Client: The target is a bacterial carboxymuconolactone decarboxylase family protein.

Target sequence: MNEENLTNKERYARGIEKLKELSGGSETGGAGGEMVGWLNEIAPDVSKYAMEFVLGDVLSRPALGTKTREMLNIAVLTAIQAPIELKLHINCALAAGVTRDEVIEIISQQIVYVGFPIAINGLHAAKEVFDELDGKA

Starting nanobody, numbered sequentially: EVQLVESGGGVVQPGGSLRLSCAASGSYSDIYAMAWYRQAPGKQRELVALIADDGTTHSADSVKGRFTISRVNAKDTVYLQMNSLRPEDTALYYCYMFSEQGRRARAYWGQGTLVTVSS

Consultant: Every structure and outcome here is computed, and none is measured.

Client: What does Tyr32Arg in the nanobody's CDR1 do?

Consultant: Predicted affinity falls sharply. The parent's tyrosine rests against target Asn8, Lys9, Tyr12 and Lys48, whereas the mutant has no reliable binding mode. Losing the ring and placing a positive charge between two lysines probably both hurt.

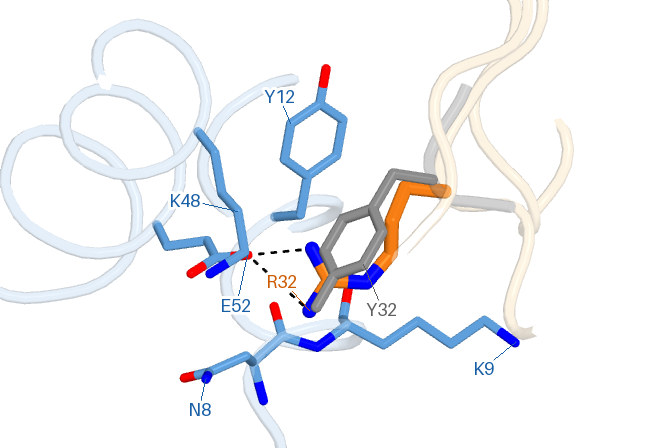
Tyr32Arg near target Asn8, Lys9, Tyr12, Lys48 and Glu52, with the old side chain gray, the new one orange and target residues blue. The close-ups each come from a single predicted structure, whose polar contacts are dashed; some don't hold up in repeat predictions, and the text doesn't count them.

Client: And Phe98Tyr, in CDR3?

Consultant: Predicted affinity holds level, so Phe98 stays. Both rings touch target Tyr12 and Lys48, and tyrosine also reaches Pro44, hydrogen bonding to its backbone. Binder Ile31 loses its backbone hydrogen bond to target Lys9, which may offset that.

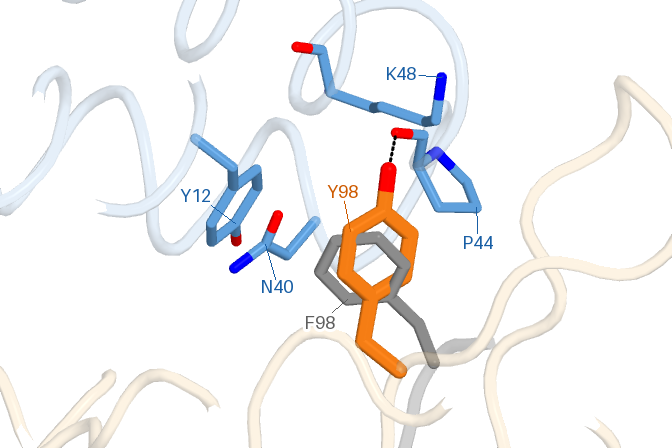
Phe98Tyr with target Tyr12, Asn40, Pro44 and Lys48.

Client: What about Arg104Asn in the same loop?

Consultant: It underperforms in silico. Arginine forms a salt bridge with target Asp45, which the short, neutral asparagine cannot replace. That may be why the mutant's placement becomes uncertain.

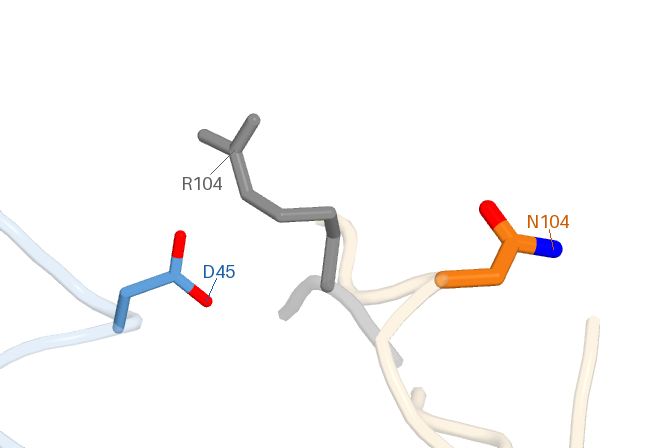
Arg104Asn near target Asp45, with the mutant overlaid on the parent's pose.

Client: How does Asp54Ile in CDR2 fare?

Consultant: It brings a predicted gain and becomes the parent. Aspartate only grazes target Ala13, while isoleucine lies against Lys9, Glu10 and Ala13. A nonpolar group probably suits the hydrocarbon parts of those side chains and removes an acid from beside Glu10. Binder Tyr32 also gains a hydrogen bond to target Glu52.

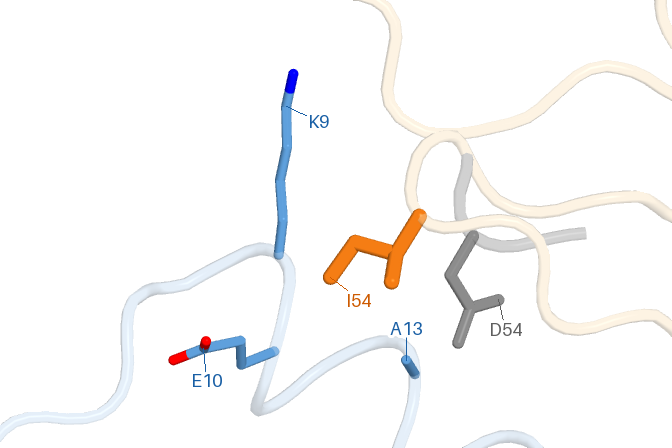
Asp54Ile with target Lys9, Glu10 and Ala13.

Client: On that parent, what does Ile31Asp do in CDR1?

Consultant: Predicted affinity falls. Either residue hydrogen bonds to target Lys9 through its backbone, and the new acid adds no salt bridge. The cost may be indirect, since binder Ile54 loses contact with target Lys9 and Glu10, and binder Tyr32 loses its bond to Glu52.

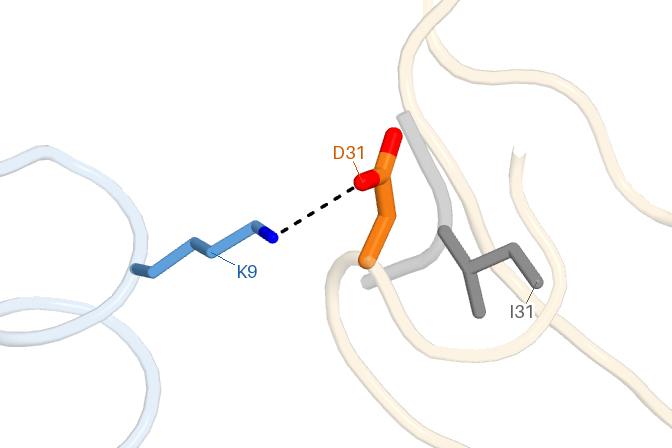
Ile31Asp with target Lys9.

Client: What happens with Tyr32Lys?

Consultant: A large predicted loss. Tyrosine's packing and its hydrogen bond to target Glu52 give way to a complex that cannot be modelled reliably. As with arginine, a flexible cation seems a poor substitute for a ring between target Lys9 and Lys48.

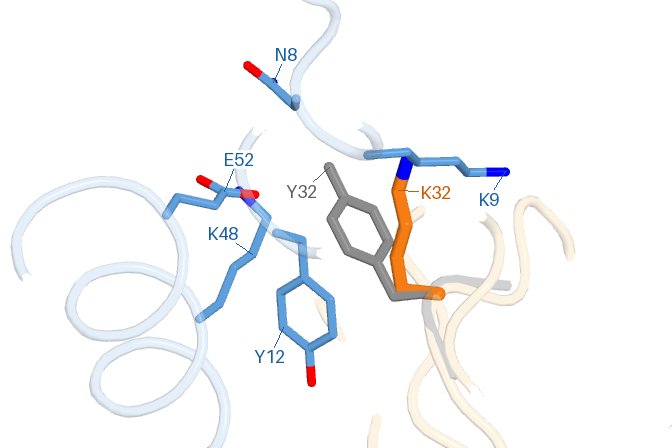
Tyr32Lys overlaid on the parent's pose, near target Asn8, Lys9, Tyr12, Lys48 and Glu52.

Client: And Asp30Leu/Tyr96Glu, spanning CDR1 and CDR3?

Consultant: The pair underperforms in silico. In the parent, Asp30 forms a salt bridge with target Lys9, and Tyr96 touches target Asn40 and hydrogen bonds to its backbone. The mutant docks differently, with Glu96 pairing with target Lys20 and Leu30 just brushing Gly37 and Asn40. Neither substitution can be blamed individually.

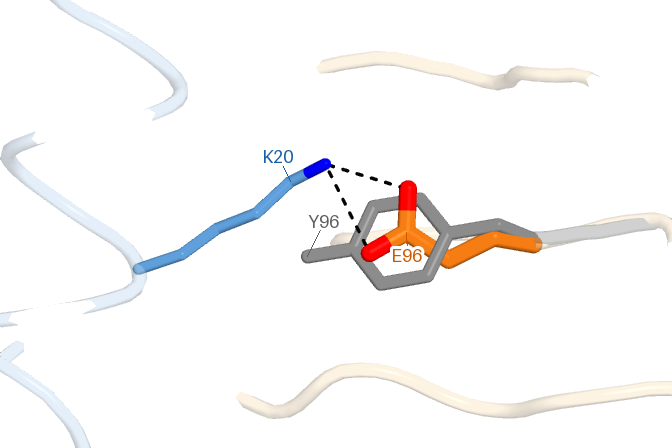
Tyr96Glu near target Lys20, with the parent overlaid on the mutant's pose.

Client: What comes of Leu50Ala in CDR2?

Consultant: Predicted affinity falls steeply, and no dependable pose remains. Leucine only skims target Tyr12, Ile16 and Asn40, so direct contacts hardly explain it. Its bulk may fill space or support neighboring binder residues.

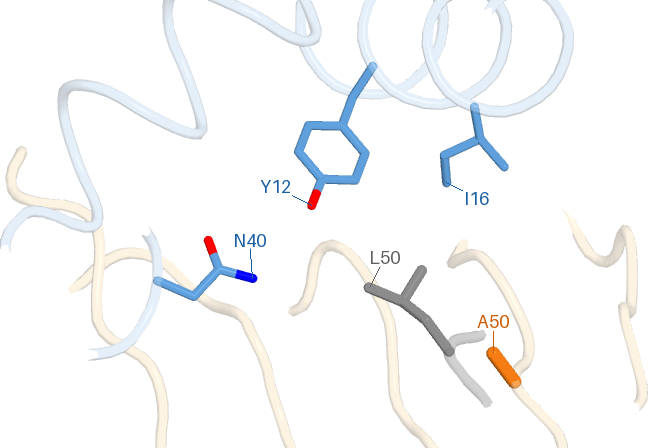
Leu50Ala with target Tyr12, Ile16 and Asn40.

Client: How about Ala107Asn in CDR3?

Consultant: There is no clear predicted change, and alanine stays. Its contact with target Pro44 is traded for hydrogen bonds to the side chain and backbone of Asn40. The pose shifts, though, and framework Tyr37 loses its hold on target Gly37, perhaps cancelling the benefit.

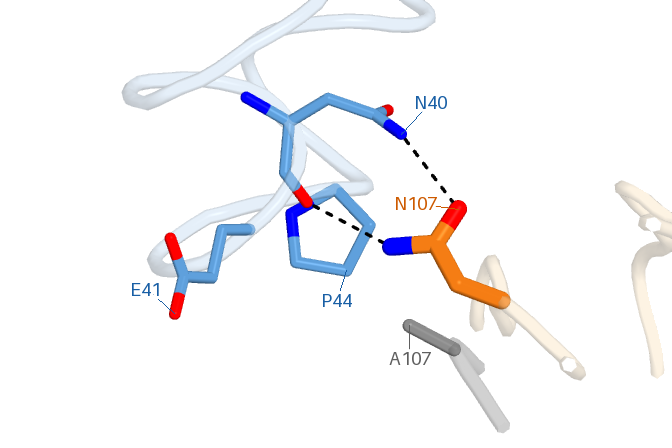
Ala107Asn with target Asn40, Glu41 and Pro44.

Client: And Ala107Leu?

Consultant: That gives a large predicted loss. Alanine fits against target Pro44, but with leucine no convincing pose emerges. The space is probably tight, and leucine lacks the hydrogen bonds that may compensate for asparagine's size.

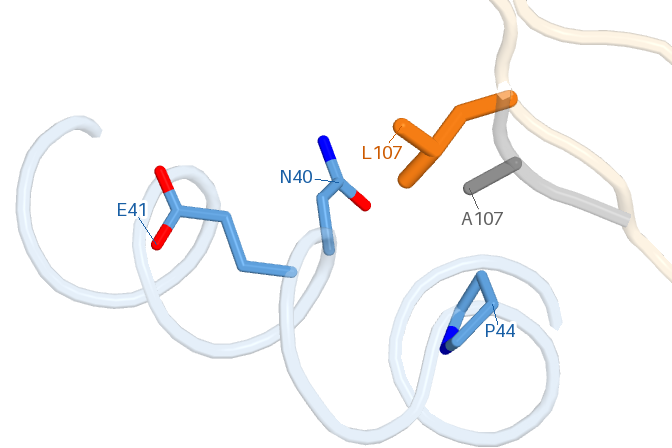
Ala107Leu with target Asn40, Glu41 and Pro44.

Client: What does Ile54Val/Tyr96Lys do?

Consultant: It underperforms badly in silico, with no trustworthy placement. Valine offers less surface for target Lys9, Glu10 and Ala13, while lysine removes the ring and hydroxyl that meet target Asn40. Either could be responsible, although both mutants lacking Tyr96 fare worse.

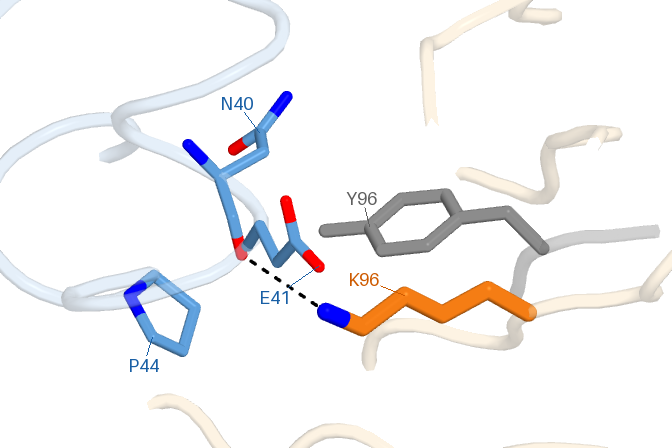
Tyr96Lys with target Asn40, Glu41 and Pro44.

Client: What about Phe98Val?

Consultant: Predicted affinity is essentially unchanged, and the parent is kept. Phenylalanine here contacts target Tyr12, Pro44 and Lys48, while valine scarcely reaches the first two. Together with the tyrosine result, that suggests this ring contributes little despite its contacts.

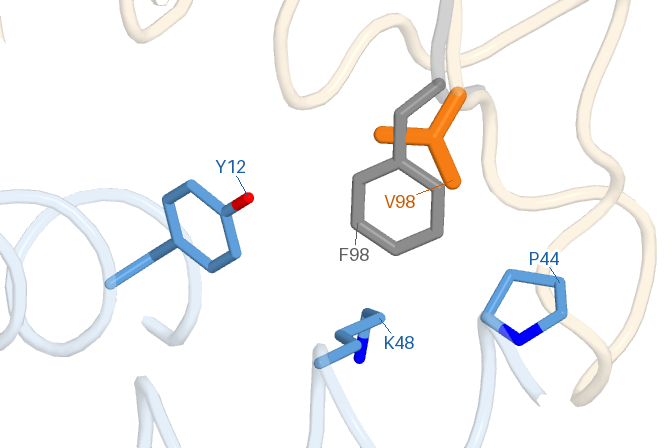
Phe98Val with target Tyr12, Pro44 and Lys48.

Client: How does Thr56Tyr in CDR2 compare?

Consultant: It is a predicted loss. Tyrosine keeps threonine's contacts with target Ile16 and Glu17 and adds Ala13, but binder Ile54 comes away from target Lys9. The larger ring may nudge the loop out of position.

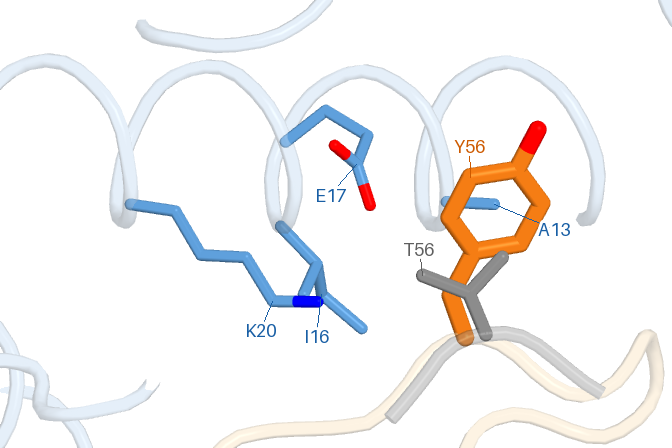
Thr56Tyr with target Ala13, Ile16, Glu17 and Lys20.

Client: And Tyr32Trp?

Consultant: Predicted affinity rises, making this the parent. Tryptophan meets the same target residues, Asn8, Lys9, Tyr12 and Lys48, but gives up the hydrogen bond to Glu52. Its broader ring probably covers them better, and its electron-rich face suits nearby lysines.

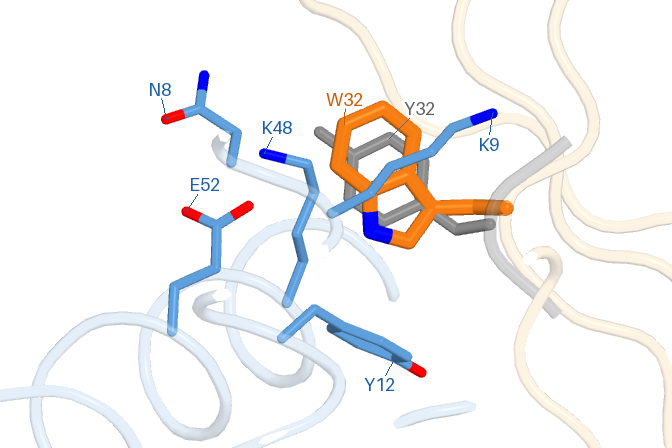
Tyr32Trp with target Asn8, Lys9, Tyr12, Lys48 and Glu52.

Client: What follows from Ile54Leu/His58Phe, both in CDR2?

Consultant: A large predicted gain, and both are carried forward. Histidine touches only target Leu19, whereas phenylalanine nestles among Ile16, Leu19, Lys20, Gly29, Gly33 and Val36, a mostly nonpolar patch suited to its ring. Binder Ser59 adds a backbone hydrogen bond to target Gly29. Leu54 keeps target Lys9 and Glu10 but loses Ala13. The contacts point toward Phe58, though no mutant separates the two substitutions.

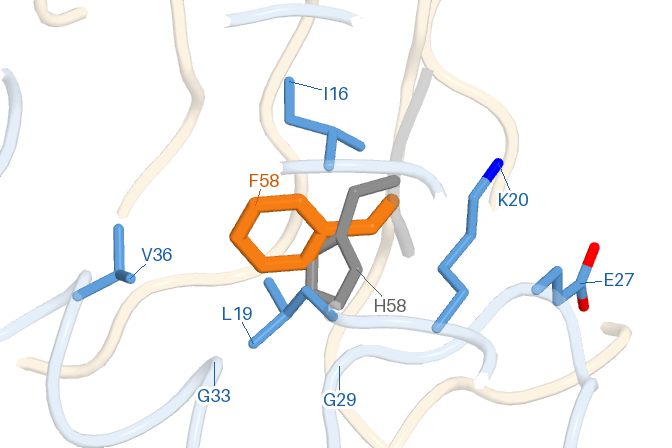
His58Phe with target Ile16, Leu19, Lys20, Glu27, Gly29, Gly33 and Val36.

Client: What does Leu50Phe do on that background?

Consultant: It performs much like the parent in silico, so leucine remains. The ring turns glancing contacts with target Tyr12 and Ile16 into real packing, but binder Phe58 loses Ile16. Given the alanine result, this position seems to need bulk, with leucine supplying enough.

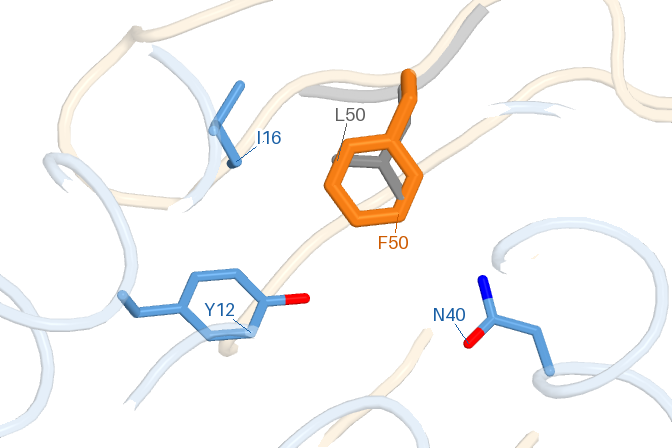
Leu50Phe with target Tyr12, Ile16 and Asn40.

Client: And Ser59Gln, at the end of CDR2?

Consultant: Predicted affinity falls. Serine's backbone hydrogen bonds to the backbones of target Glu27 and Gly29, while glutamine makes no lasting contact. Binder Phe58 also loses target Ile16 and Val36. The longer side chain may keep the target's loop from approaching closely.

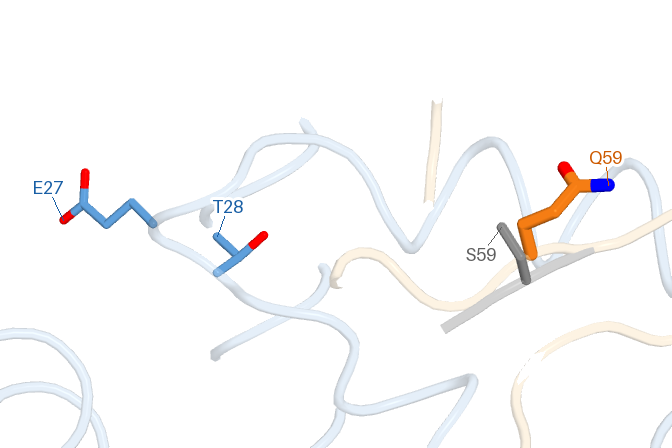
Ser59Gln with target Glu27 and Thr28.

Client: What about Asp53Gln, also in CDR2?

Consultant: The mutant underperforms by a wide margin in silico. Glutamine still touches target Lys9 but cannot form aspartate's salt bridge, and binder Phe58 slips from target Gly29 and Gly33. The charge pair probably helps seat the whole loop.

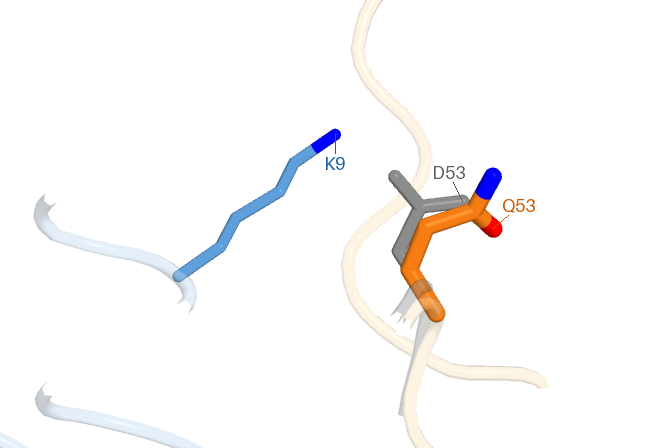
Asp53Gln with target Lys9.

Client: Which design comes out best overall?

Consultant: The one carrying Tyr32Trp/Asp54Leu/His58Phe relative to the start. Its predicted affinity is far higher, and its interface is modelled with confidence.

Final sequence: EVQLVESGGGVVQPGGSLRLSCAASGSYSDIWAMAWYRQAPGKQRELVALIADLGTTFSADSVKGRFTISRVNAKDTVYLQMNSLRPEDTALYYCYMFSEQGRRARAYWGQGTLVTVSS

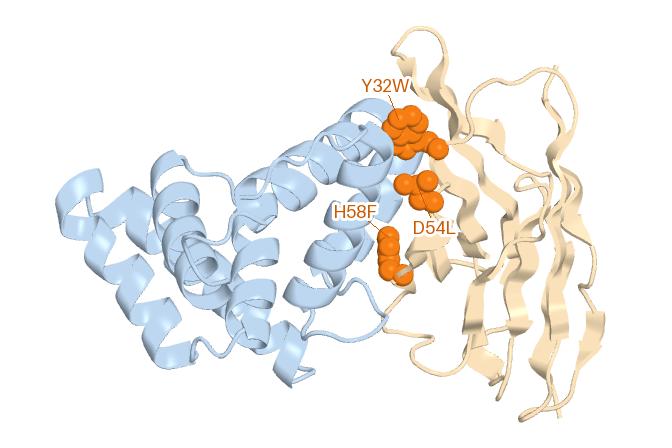
The final complex, with the target pale blue, the binder pale orange and side chains that differ from the start as orange spheres.

Client: So what does this target want from a binder?

Consultant: The predictions favor nonpolar packing supported by well-placed charges. They prefer a broad aromatic ring at binder position 32, between target Lys9 and Lys48, and an acid at 53 to pair with Lys9. Position 54 suits an aliphatic side chain, and Leu54 works well together with Phe58, which covers the target patch around Ile16, Leu19 and Val36.

They also favor keeping Ile31, bulk at 50, small residues at 56 and 59, Arg104 near target Asp45 and, less certainly, Tyr96 against target Asn40. Position 98 tolerates several side chains. They argue against positive charge at 32, a neutral amide at 53, alanine at 50 and leucine at 107. Added contacts tend to bring no predicted gain when they loosen existing ones.